The target is HypA, a bacterial nickel metallochaperone involved in hydrogenase maturation: MHESGLIQALIDTAEAEAATRRAQLVGIELRLGVLAGGSPAHLREHFEHECARRGLAGVELDIRAEPDYPGGIEITGLSLRPLAKSAP

The starting binder is a nanobody (VHH): QVQLQESGGGLVQAGGSLRLSCTYSGQISIGTVIGWFRQAPGKERETVATIIVGYGITQYADAVKGRFTISRDNAKDTVYLEMNSLKPEDTAVYYCASTKLLGLPGDEINWGQGTQVTVSS

Computed backbone of the complex, before any changes:
Amino acid sequence: MHESGLIQALIDTAEAEAATRRAQLVGIELRLGVLAGGSPAHLREHFEHECARRGLAGVELDIRAEPDYPGGIEITGLSLRPLAKSAP
Amino acid sequence: QVQLQESGGGLVQAGGSLRLSCTYSGQISIGTVIGWFRQAPGKERETVATIIVGYGITQYADAVKGRFTISRDNAKDTVYLEMNSLKPEDTAVYYCASTKLLGLPGDEINWGQGTQVTVSS
């Protein structure tokens, strides 16, 4: 159950970045380091539950376990669909 | 840029306690991660504990769970590592570092200069 707060933080961070770039969030790539504490399967389960709770649809989660990464969990990439009227 | 300064290291007997401090300055966001890392002679640097500053979410290496506690004091812009039940194998230079929950290409971890912890038998 500790993972629910972490999943909220990850989604909040990803959505804030998408909003800053004036884009729709459609995917998140995660790196799991030595401190992550959970399995990819458990993390994905919590992610799916939180997306359902928020009414978020169409956000794909890609998880890579990297034991040589010295942190816990990092968002290594976002998939965004731009909403801007002009190209960046 | 986040600037970090560690303090609180020293020599302590096995079974003893120390508290390390990491004072930070500069731009901090809700996705900022501050952590403690350590490097013993001849070994690679390893992660000890992290905290996601804006959420207060903590994570610990297995070797220190139940013995070490990471915490923050936002009024003082300081993250602490309280180390209890210290063992000789905890001897290392301890570094404070900051990174972001969202990593971008070219992002670097901002490292402090380190503080020595020596645990004698």
């Amino acid at each position: 159950m500790h993972e629910s707060g972490l999943i909220q933080a990850l989604i909040d961070t990803a959505e804030a970045e998408a909003a800053t770039r004036r884009a729709q969030l459609v995917g998140i790539e995660l790196r799991l380091g030595v401190l992550a504490g959970g399995s990819p399967a458990h993390l994905r389960e919590h992610f799916e539950h939180e997306c359902a709770r928020r009414g978020l649809a169409g956000v794909e989660l890609d998880i890579r376990a990297e034991p040589d990464y010295p942190g816990g969990i990092e968002i290594t990439g976002l998939s965004l669909r731009p909403l801007a009227k002009s190209a960046p | 840029q986040v600037q970090l300064q560690e303090s609180g290291g020293g020599l302590v007997q096995a079974g003893g306690s120390l508290r390390l401090s990491c004072t930070y300055s500069g731009q901090i966001s809700i996705g900022t991660v501050i952590g403690w890392f350590r490097q013993a002679p001849g070994k690679e640097r390893e992660t000890v504990a992290t905290i996601i500053v804006g959420y207060g979410i903590t994570q610990y290496a297995d070797a220190v769970k139940g013995r070490f506690t990471i915490s923050r004091d936002n009024a003082k812009d300081t993250v602490y590592l309280e180390m209890n039940s210290l063992k000789p194998e905890d001897t290392a230079v301890y570094y404070c570092a900051s990174t972001k929950l969202l990593g971008l290409p070219g992002d670097e971890i901002n490292w402090g200069q380190g503080t020595q912890v020596t645990v004698s038998s």

Residues are numbered sequentially along each chain, not by an antibody scheme. All structures and binding effects described here are model predictions, not experimental findings.

The site spans the target's N-terminal helix, a nearby strand and a patch formed by Leu35 and Pro70. From the binder's CDR2, Ile57 rests on Gly5 of the helix, while Tyr55 lies against Ala9 and hydrogen-bonds to Asp12. Binder Thr47, Thr50 and Gln59 meet Leu35, and Phe37 and Thr47 meet Pro70. In CDR3, Leu101 contacts the target's Ala9 and Leu10, and Leu102 contacts Glu17, Ile75 and Leu78. The backbones of binder Leu101 and Gly103 hydrogen-bond to the strand at Ile75, with Gly103 also bonding to Glu74. This design is the first working design, the reference that stands until a variant improves on it.

Q59M/L102Q/G103M is predicted to render the binder less potent than the working design. The model cannot place this variant with confidence. Making Leu102 polar could spoil its contact with target Ile75 and Leu78, but three simultaneous substitutions leave the cause open.

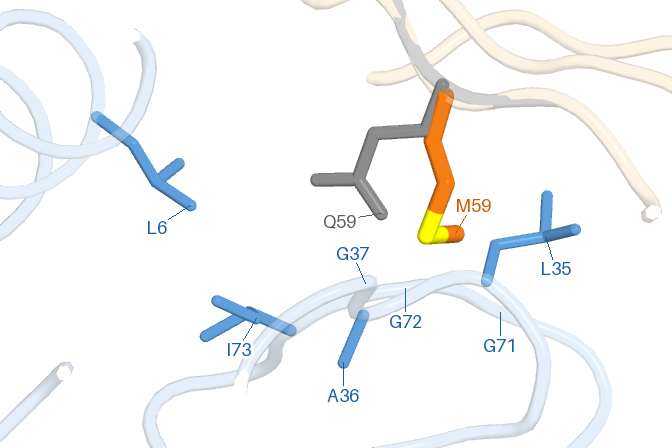
Q59M near target Leu35 and Ala36, overlaid on the earlier pose, with the old side chain gray, the new one orange and target residues blue. Dashes in these pictures mark polar contacts in a single prediction; the text goes by what most predictions agree on, which may be fewer bonds.

The I57V variant is predicted to bind far more tightly and becomes the working design. Ile57 touches only target Gly5, whereas valine, one carbon smaller, meets both Gly5 and Leu6. Elsewhere, binder Ile30 gains contact with Asp12 and Ile52 with Ala9, while Thr50 draws away from Leu35. The smaller side chain apparently lets the binder settle closer along the helix.

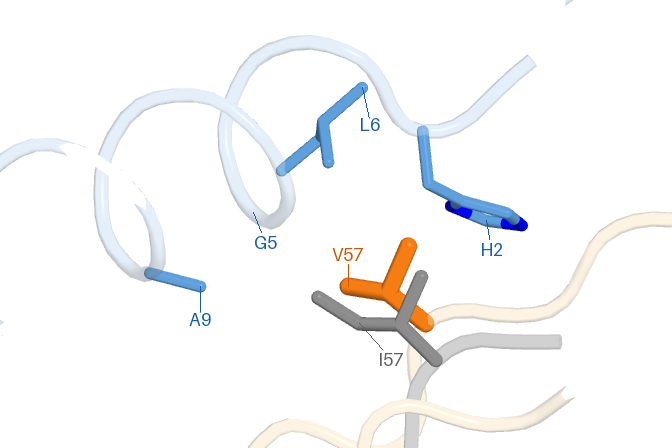
I57V beside target Gly5 and Leu6.

The predicted effect of I30N is weaker binding. Asparagine does not keep the isoleucine's contact with target Asp12, and binder Ile52 and Tyr55 lose Ala9 and Gln8, respectively. Contacts return around Leu35 and Pro70, but they seem a poor exchange for those on the helix.

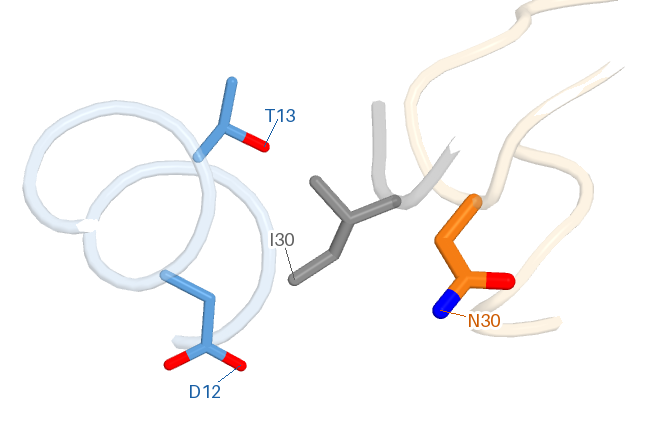
I30N beside target Asp12 and Thr13.

Judged against the working design, the G31F variant's modelled hold is much looser. Gly31 only grazes target Thr13, while phenylalanine lies across Asp12, Thr13 and Ala16. However, binder Ile30 and Ile52 lose their helix contacts, suggesting that the ring props the surfaces apart. A residue can gain contacts at its neighbours' expense.

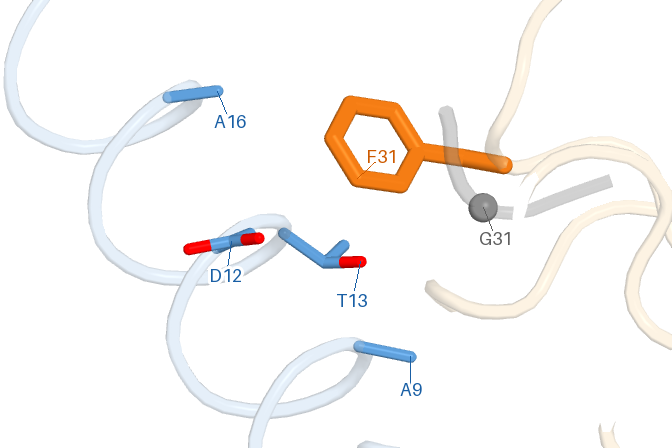
G31F against target Asp12, Thr13 and Ala16.

V57A/K100Q/L101Y is expected to make the binder far less potent. No reliable complex emerges. Binder Lys100 has no stable contact to lose, so suspicion falls on the trimming of Val57 and the large, polar-tipped ring that replaces Leu101 beside target Ala9 and Leu10.

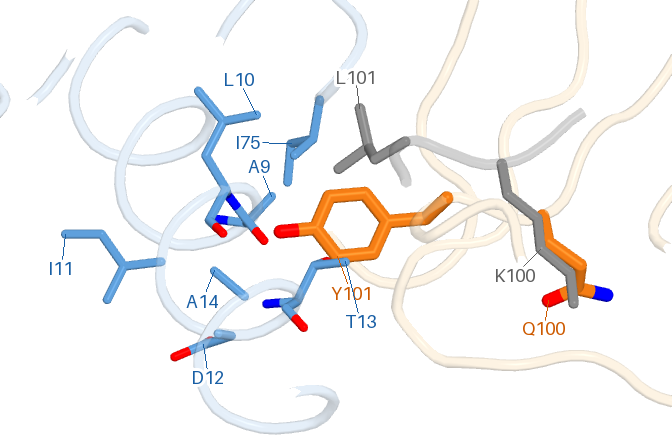
L101Y and K100Q near target Ala9, Leu10 and Thr13, overlaid on the earlier pose.

The I52L/L101I/L102V variant is expected to bind much less tightly, and its placement is uncertain. All three side chains stay aliphatic, so hydrophobicity alone is not enough. Branching next to the backbone at 101 and 102 might disturb the pairing with target Ile75, although no substitution is isolated here.

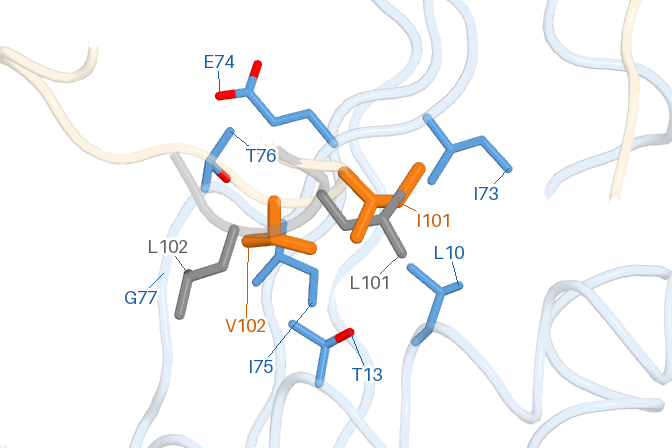
L102V and L101I near target Leu10 and Ile75, overlaid on the earlier pose.

With L101W, predicted binding becomes far weaker. This substitution alone leaves the model without a dependable binding mode. Leu101 contacts the target helix through its side chain and the strand through its backbone, and an indole is probably too large to preserve both.

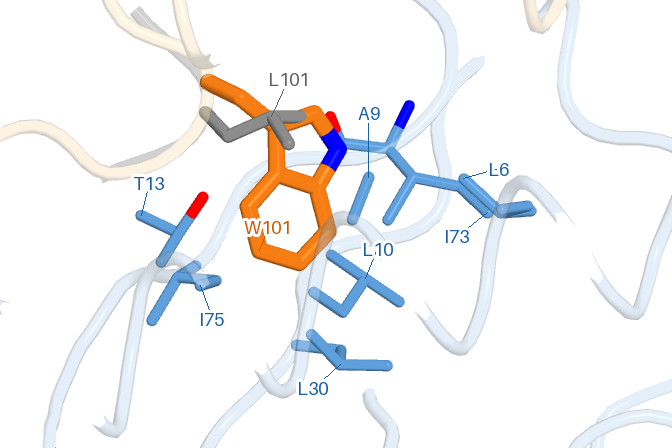
L101W among target Ala9, Leu10 and Ile75, overlaid on the earlier pose.

The computed hold of G31T/I52Y/L101M is much looser, with no trustworthy pose. Binder positions 31 and 52 both grow where they face the target helix, at Thr13 and Ala9, and Leu101 gives way to an unbranched chain. Crowding is plausible but cannot be assigned to one position.

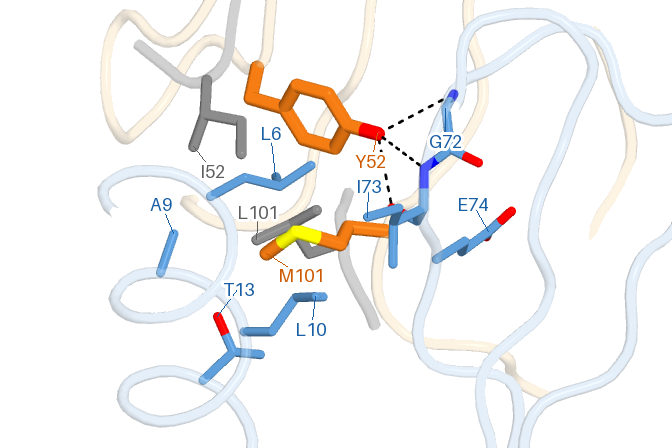
L101M and I52Y near target Leu6, Ala9 and Leu10.

V57R/Q59V/L102G is predicted to leave the binder far less potent. The model finds no convincing arrangement. A long, charged arginine seems ill suited to the close approach at target Gly5 and Leu6, and glycine removes the side chain that covers Ile75 and Leu78.

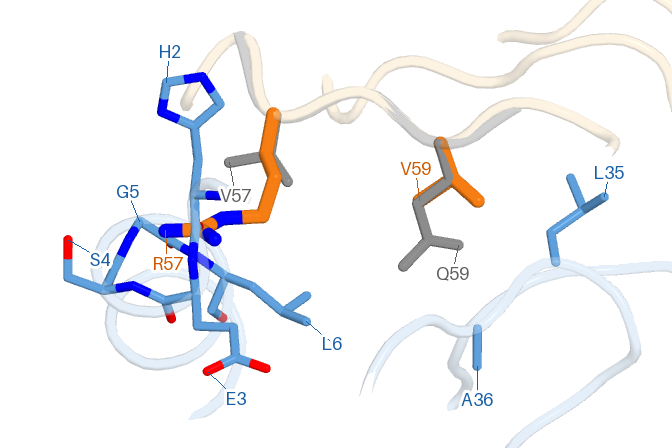
V57R and Q59V near target Gly5, Leu6 and Leu35, overlaid on the earlier pose.

The T50P/I52P/Y55F variant is predicted to bind much less tightly and cannot be positioned reliably. Two prolines could distort the strand leading into the binder's CDR2 loop, while phenylalanine lacks the hydroxyl with which Tyr55 can bond to target Asp12. Either change could contribute.

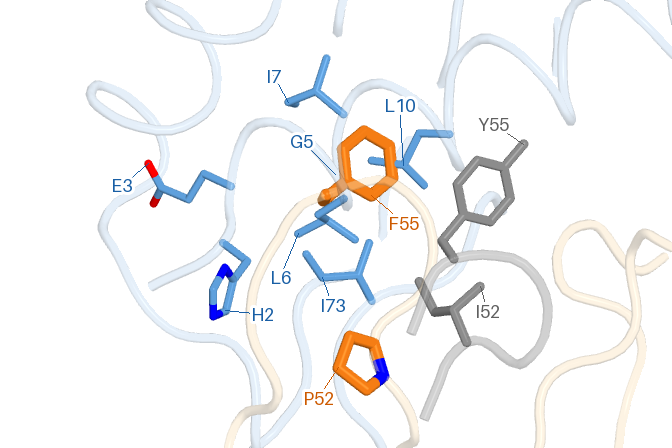
Y55F and I52P with target Gly5, Leu6 and Leu10, overlaid on the earlier pose.

L102I is expected to weaken binding. Isoleucine keeps the leucine's contacts with target Glu17, Ile75 and Leu78 and adds Thr13, but binder Tyr55 loses Gln8. The local contacts do not explain the decline; the different branching may shift the binder slightly.

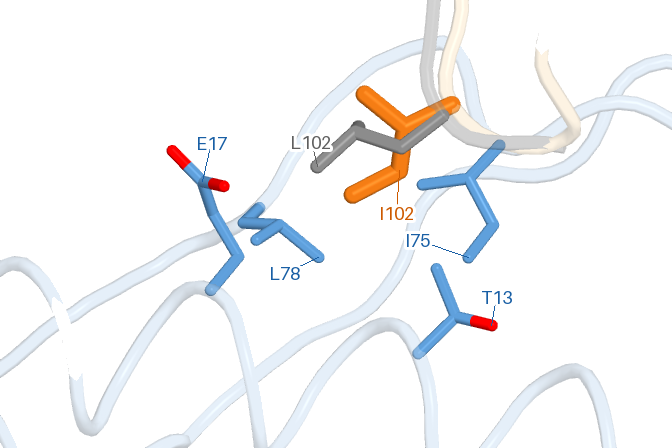
L102I among target Thr13, Glu17, Ile75 and Leu78.

Against the working design, the modelled grip of L102T is looser. The shorter, more polar threonine retains target Ile75 but no longer reaches Glu17 or Leu78. A hydrogen bond from the binder's Gly103 backbone to Glu74 appears, apparently without making up for the lost packing.

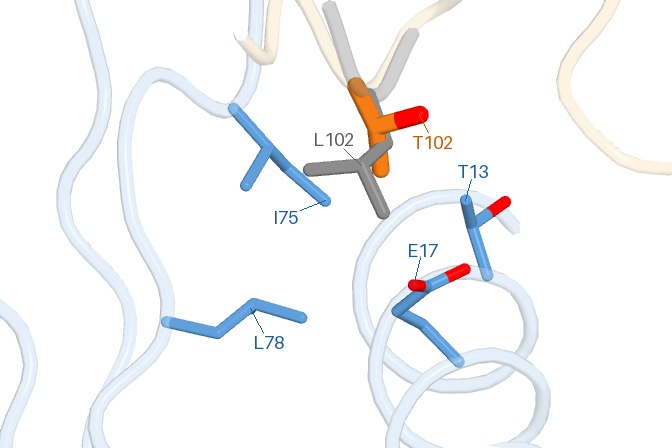
L102T with target Glu17, Ile75 and Leu78.

Q59F/K100L/I109D is predicted to render the binder more potent, and all three substitutions pass into the working design. Gln59 touches only target Leu35, whereas phenylalanine contacts Leu6, Leu35, Ala36, Gly72 and Ile73, a largely nonpolar pocket well suited to a ring. Binder positions 100 and 109 make no lasting contact before or after, though this variant cannot exclude indirect effects.

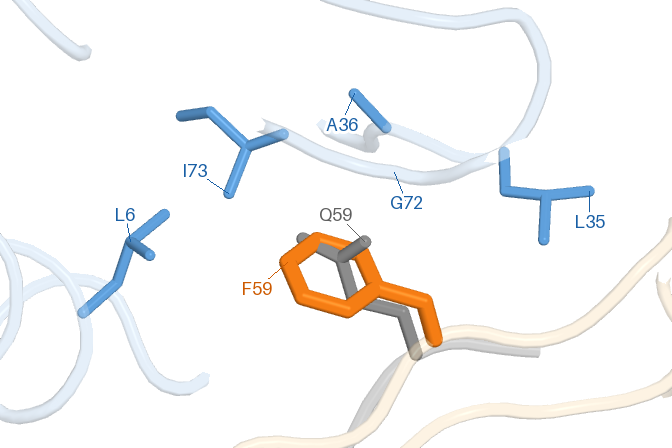
Q59F among target Leu6, Leu35, Ala36, Gly72 and Ile73.

The reversion F59Q is predicted to bind less tightly. Glutamine again reaches only target Leu35, and binder Ile30 loses a contact with Thr13. Because Leu100 and Asp109 remain, this comparison shows that Phe59 itself contributes, probably by filling the pocket.

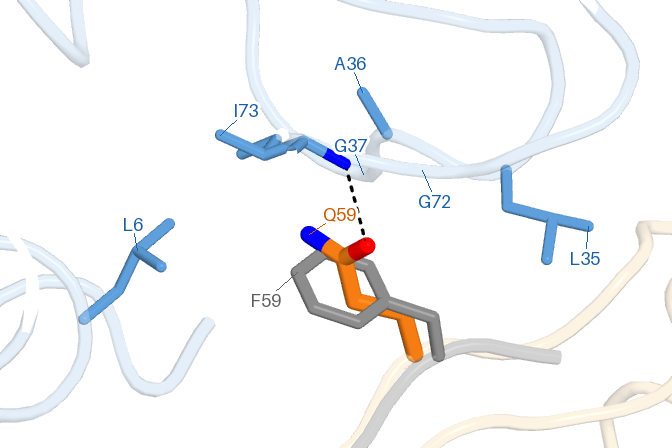
F59Q among target Leu6, Leu35 and Ile73.

The expected effect of G103R is stronger binding, and it joins the working design. By this stage Gly103 only brushes target Glu74 and Ile75, and arginine only brushes Glu74, so the contacts do not account for the gain. Attraction between opposite charges is possible, but no salt bridge is seen.

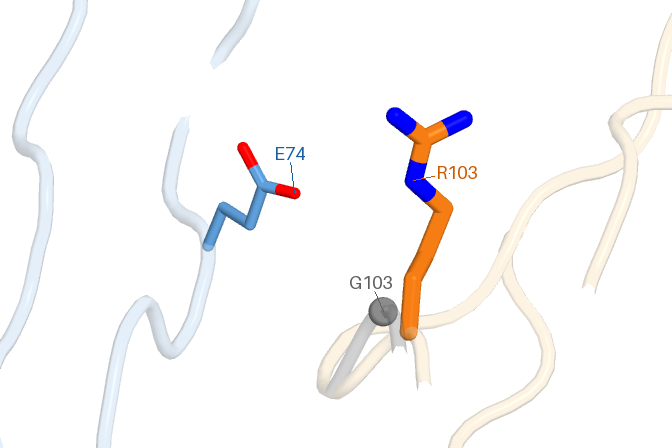
G103R beside target Glu74.

The G31P/I52T/V57I variant's computed hold is much looser, and its pose is unresolved. It restores the less favorable isoleucine opposite target Gly5, makes the binder residue facing Ala9 more polar and stiffens CDR1. The separate effects cannot be distinguished.

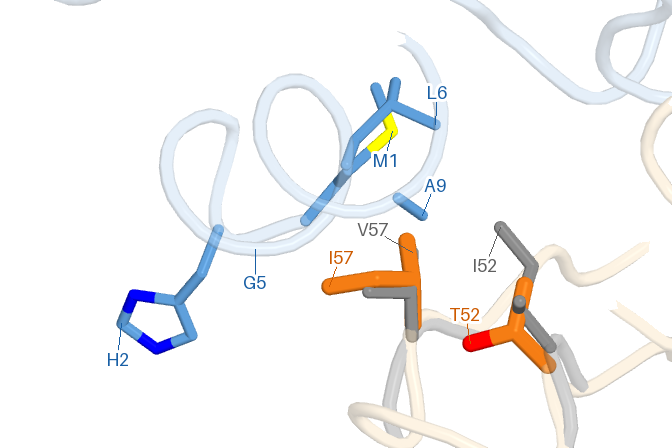
V57I and I52T near target Gly5, Leu6 and Ala9, overlaid on the earlier pose.

Y55H/L102K/L104Y is expected to make the binder less potent. His55 preserves the tyrosine's contacts, including the hydrogen bond to target Asp12. Tyr104 hydrogen-bonds to Glu17 and Arg21, where Leu104 simply lies against Glu17. Lys102, however, keeps Ile75 and Leu78 while trading Thr13 and Glu17 for Gly77, and binder Leu101 shifts from Ala9 to Thr13. Altered CDR3 packing may outweigh the new hydrogen bonds.

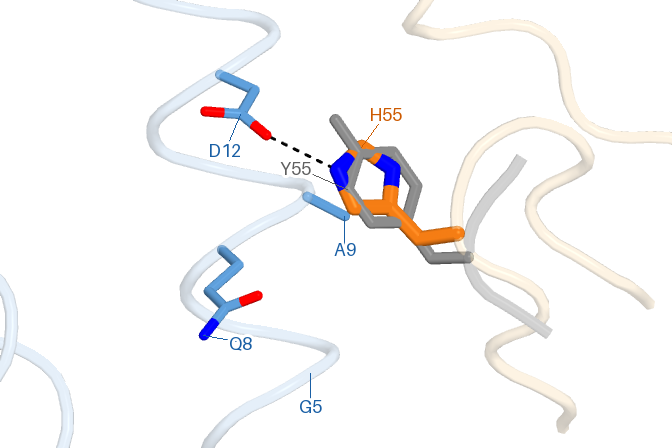
Y55H beside target Gln8, Ala9 and Asp12.

The Y55L variant is predicted to bind far less tightly, and no credible complex is obtained. Leucine offers neither the flat ring that lies along target Gln8 and Ala9 nor a hydrogen-bonding group for Asp12. Since histidine retains these interactions, the position appears to need a polar aromatic residue.

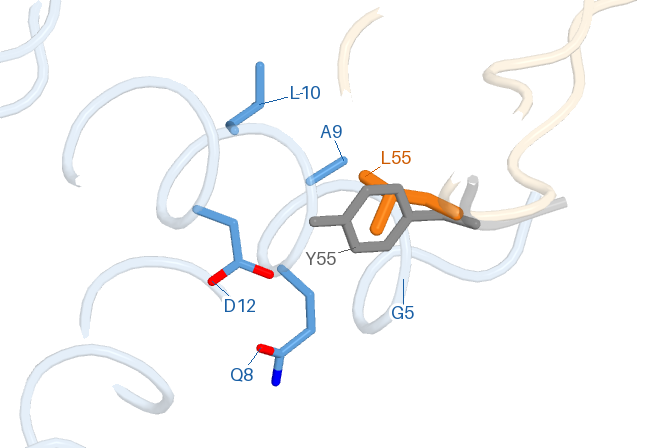
Y55L near target Gln8, Ala9 and Asp12, overlaid on the earlier pose.

The predicted result of I52V/L102P/R103N is much weaker binding. The pose is again uncertain. Proline removes the Leu102 side chain and constrains the backbone beside the hydrogen bond to target Ile75, while the other substitutions shorten the residue facing Ala9 and give up the favorable arginine.

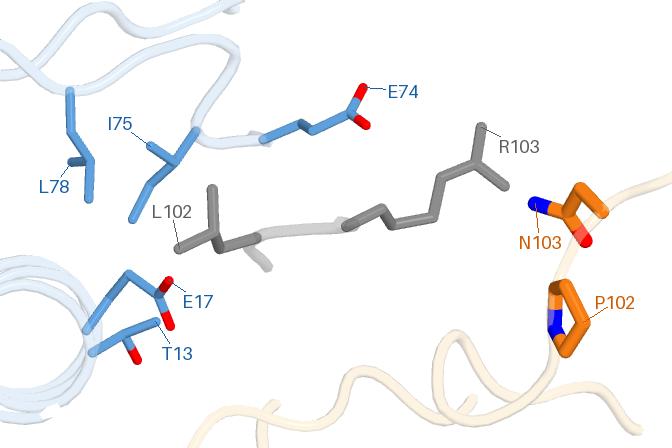
L102P and R103N near target Glu74, Ile75 and Leu78, overlaid on the earlier pose.

The best design overall carries I57V/Q59F/K100L/G103R/I109D. It has a confidently modelled interface and is predicted to bind far better than the starting nanobody.

Its sequence is: QVQLQESGGGLVQAGGSLRLSCTYSGQISIGTVIGWFRQAPGKERETVATIIVGYGVTFYADAVKGRFTISRDNAKDTVYLEMNSLKPEDTAVYYCASTLLLRLPGDEDNWGQGTQVTVSS

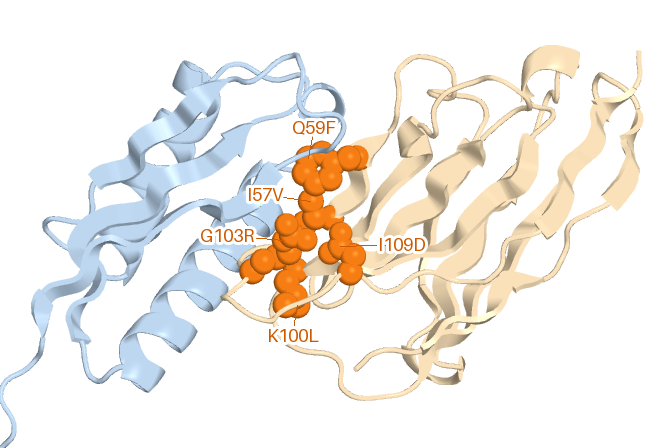
The final complex, with the target pale blue, the binder pale orange and side chains that differ from the start as orange spheres.

The predictions favor a binder that sits close along HypA's N-terminal helix while pairing with the strand at Ile75. On the helix side, they favor a small valine at binder position 57, opposite Gly5 and Leu6, and a polar ring at 55, preferably tyrosine, to bond with Asp12. Ile30 and Ile52 add nonpolar contact, with glycine at 31 leaving them room. Phenylalanine at 59 suits the pocket lined by target Leu6, Leu35 and Ile73.

In CDR3, the models favor leucine at both 101 and 102, the first against target Ala9 and Leu10 and the second spanning Thr13, Glu17, Ile75 and Leu78. Arginine is preferred to glycine at 103, for reasons the structure leaves unclear. They disfavor bulky rings at 31 and 101, asparagine at 30, leucine at 55 and side chains branched next to the backbone at 102. Added contacts appear to help when the existing fit along the helix survives them.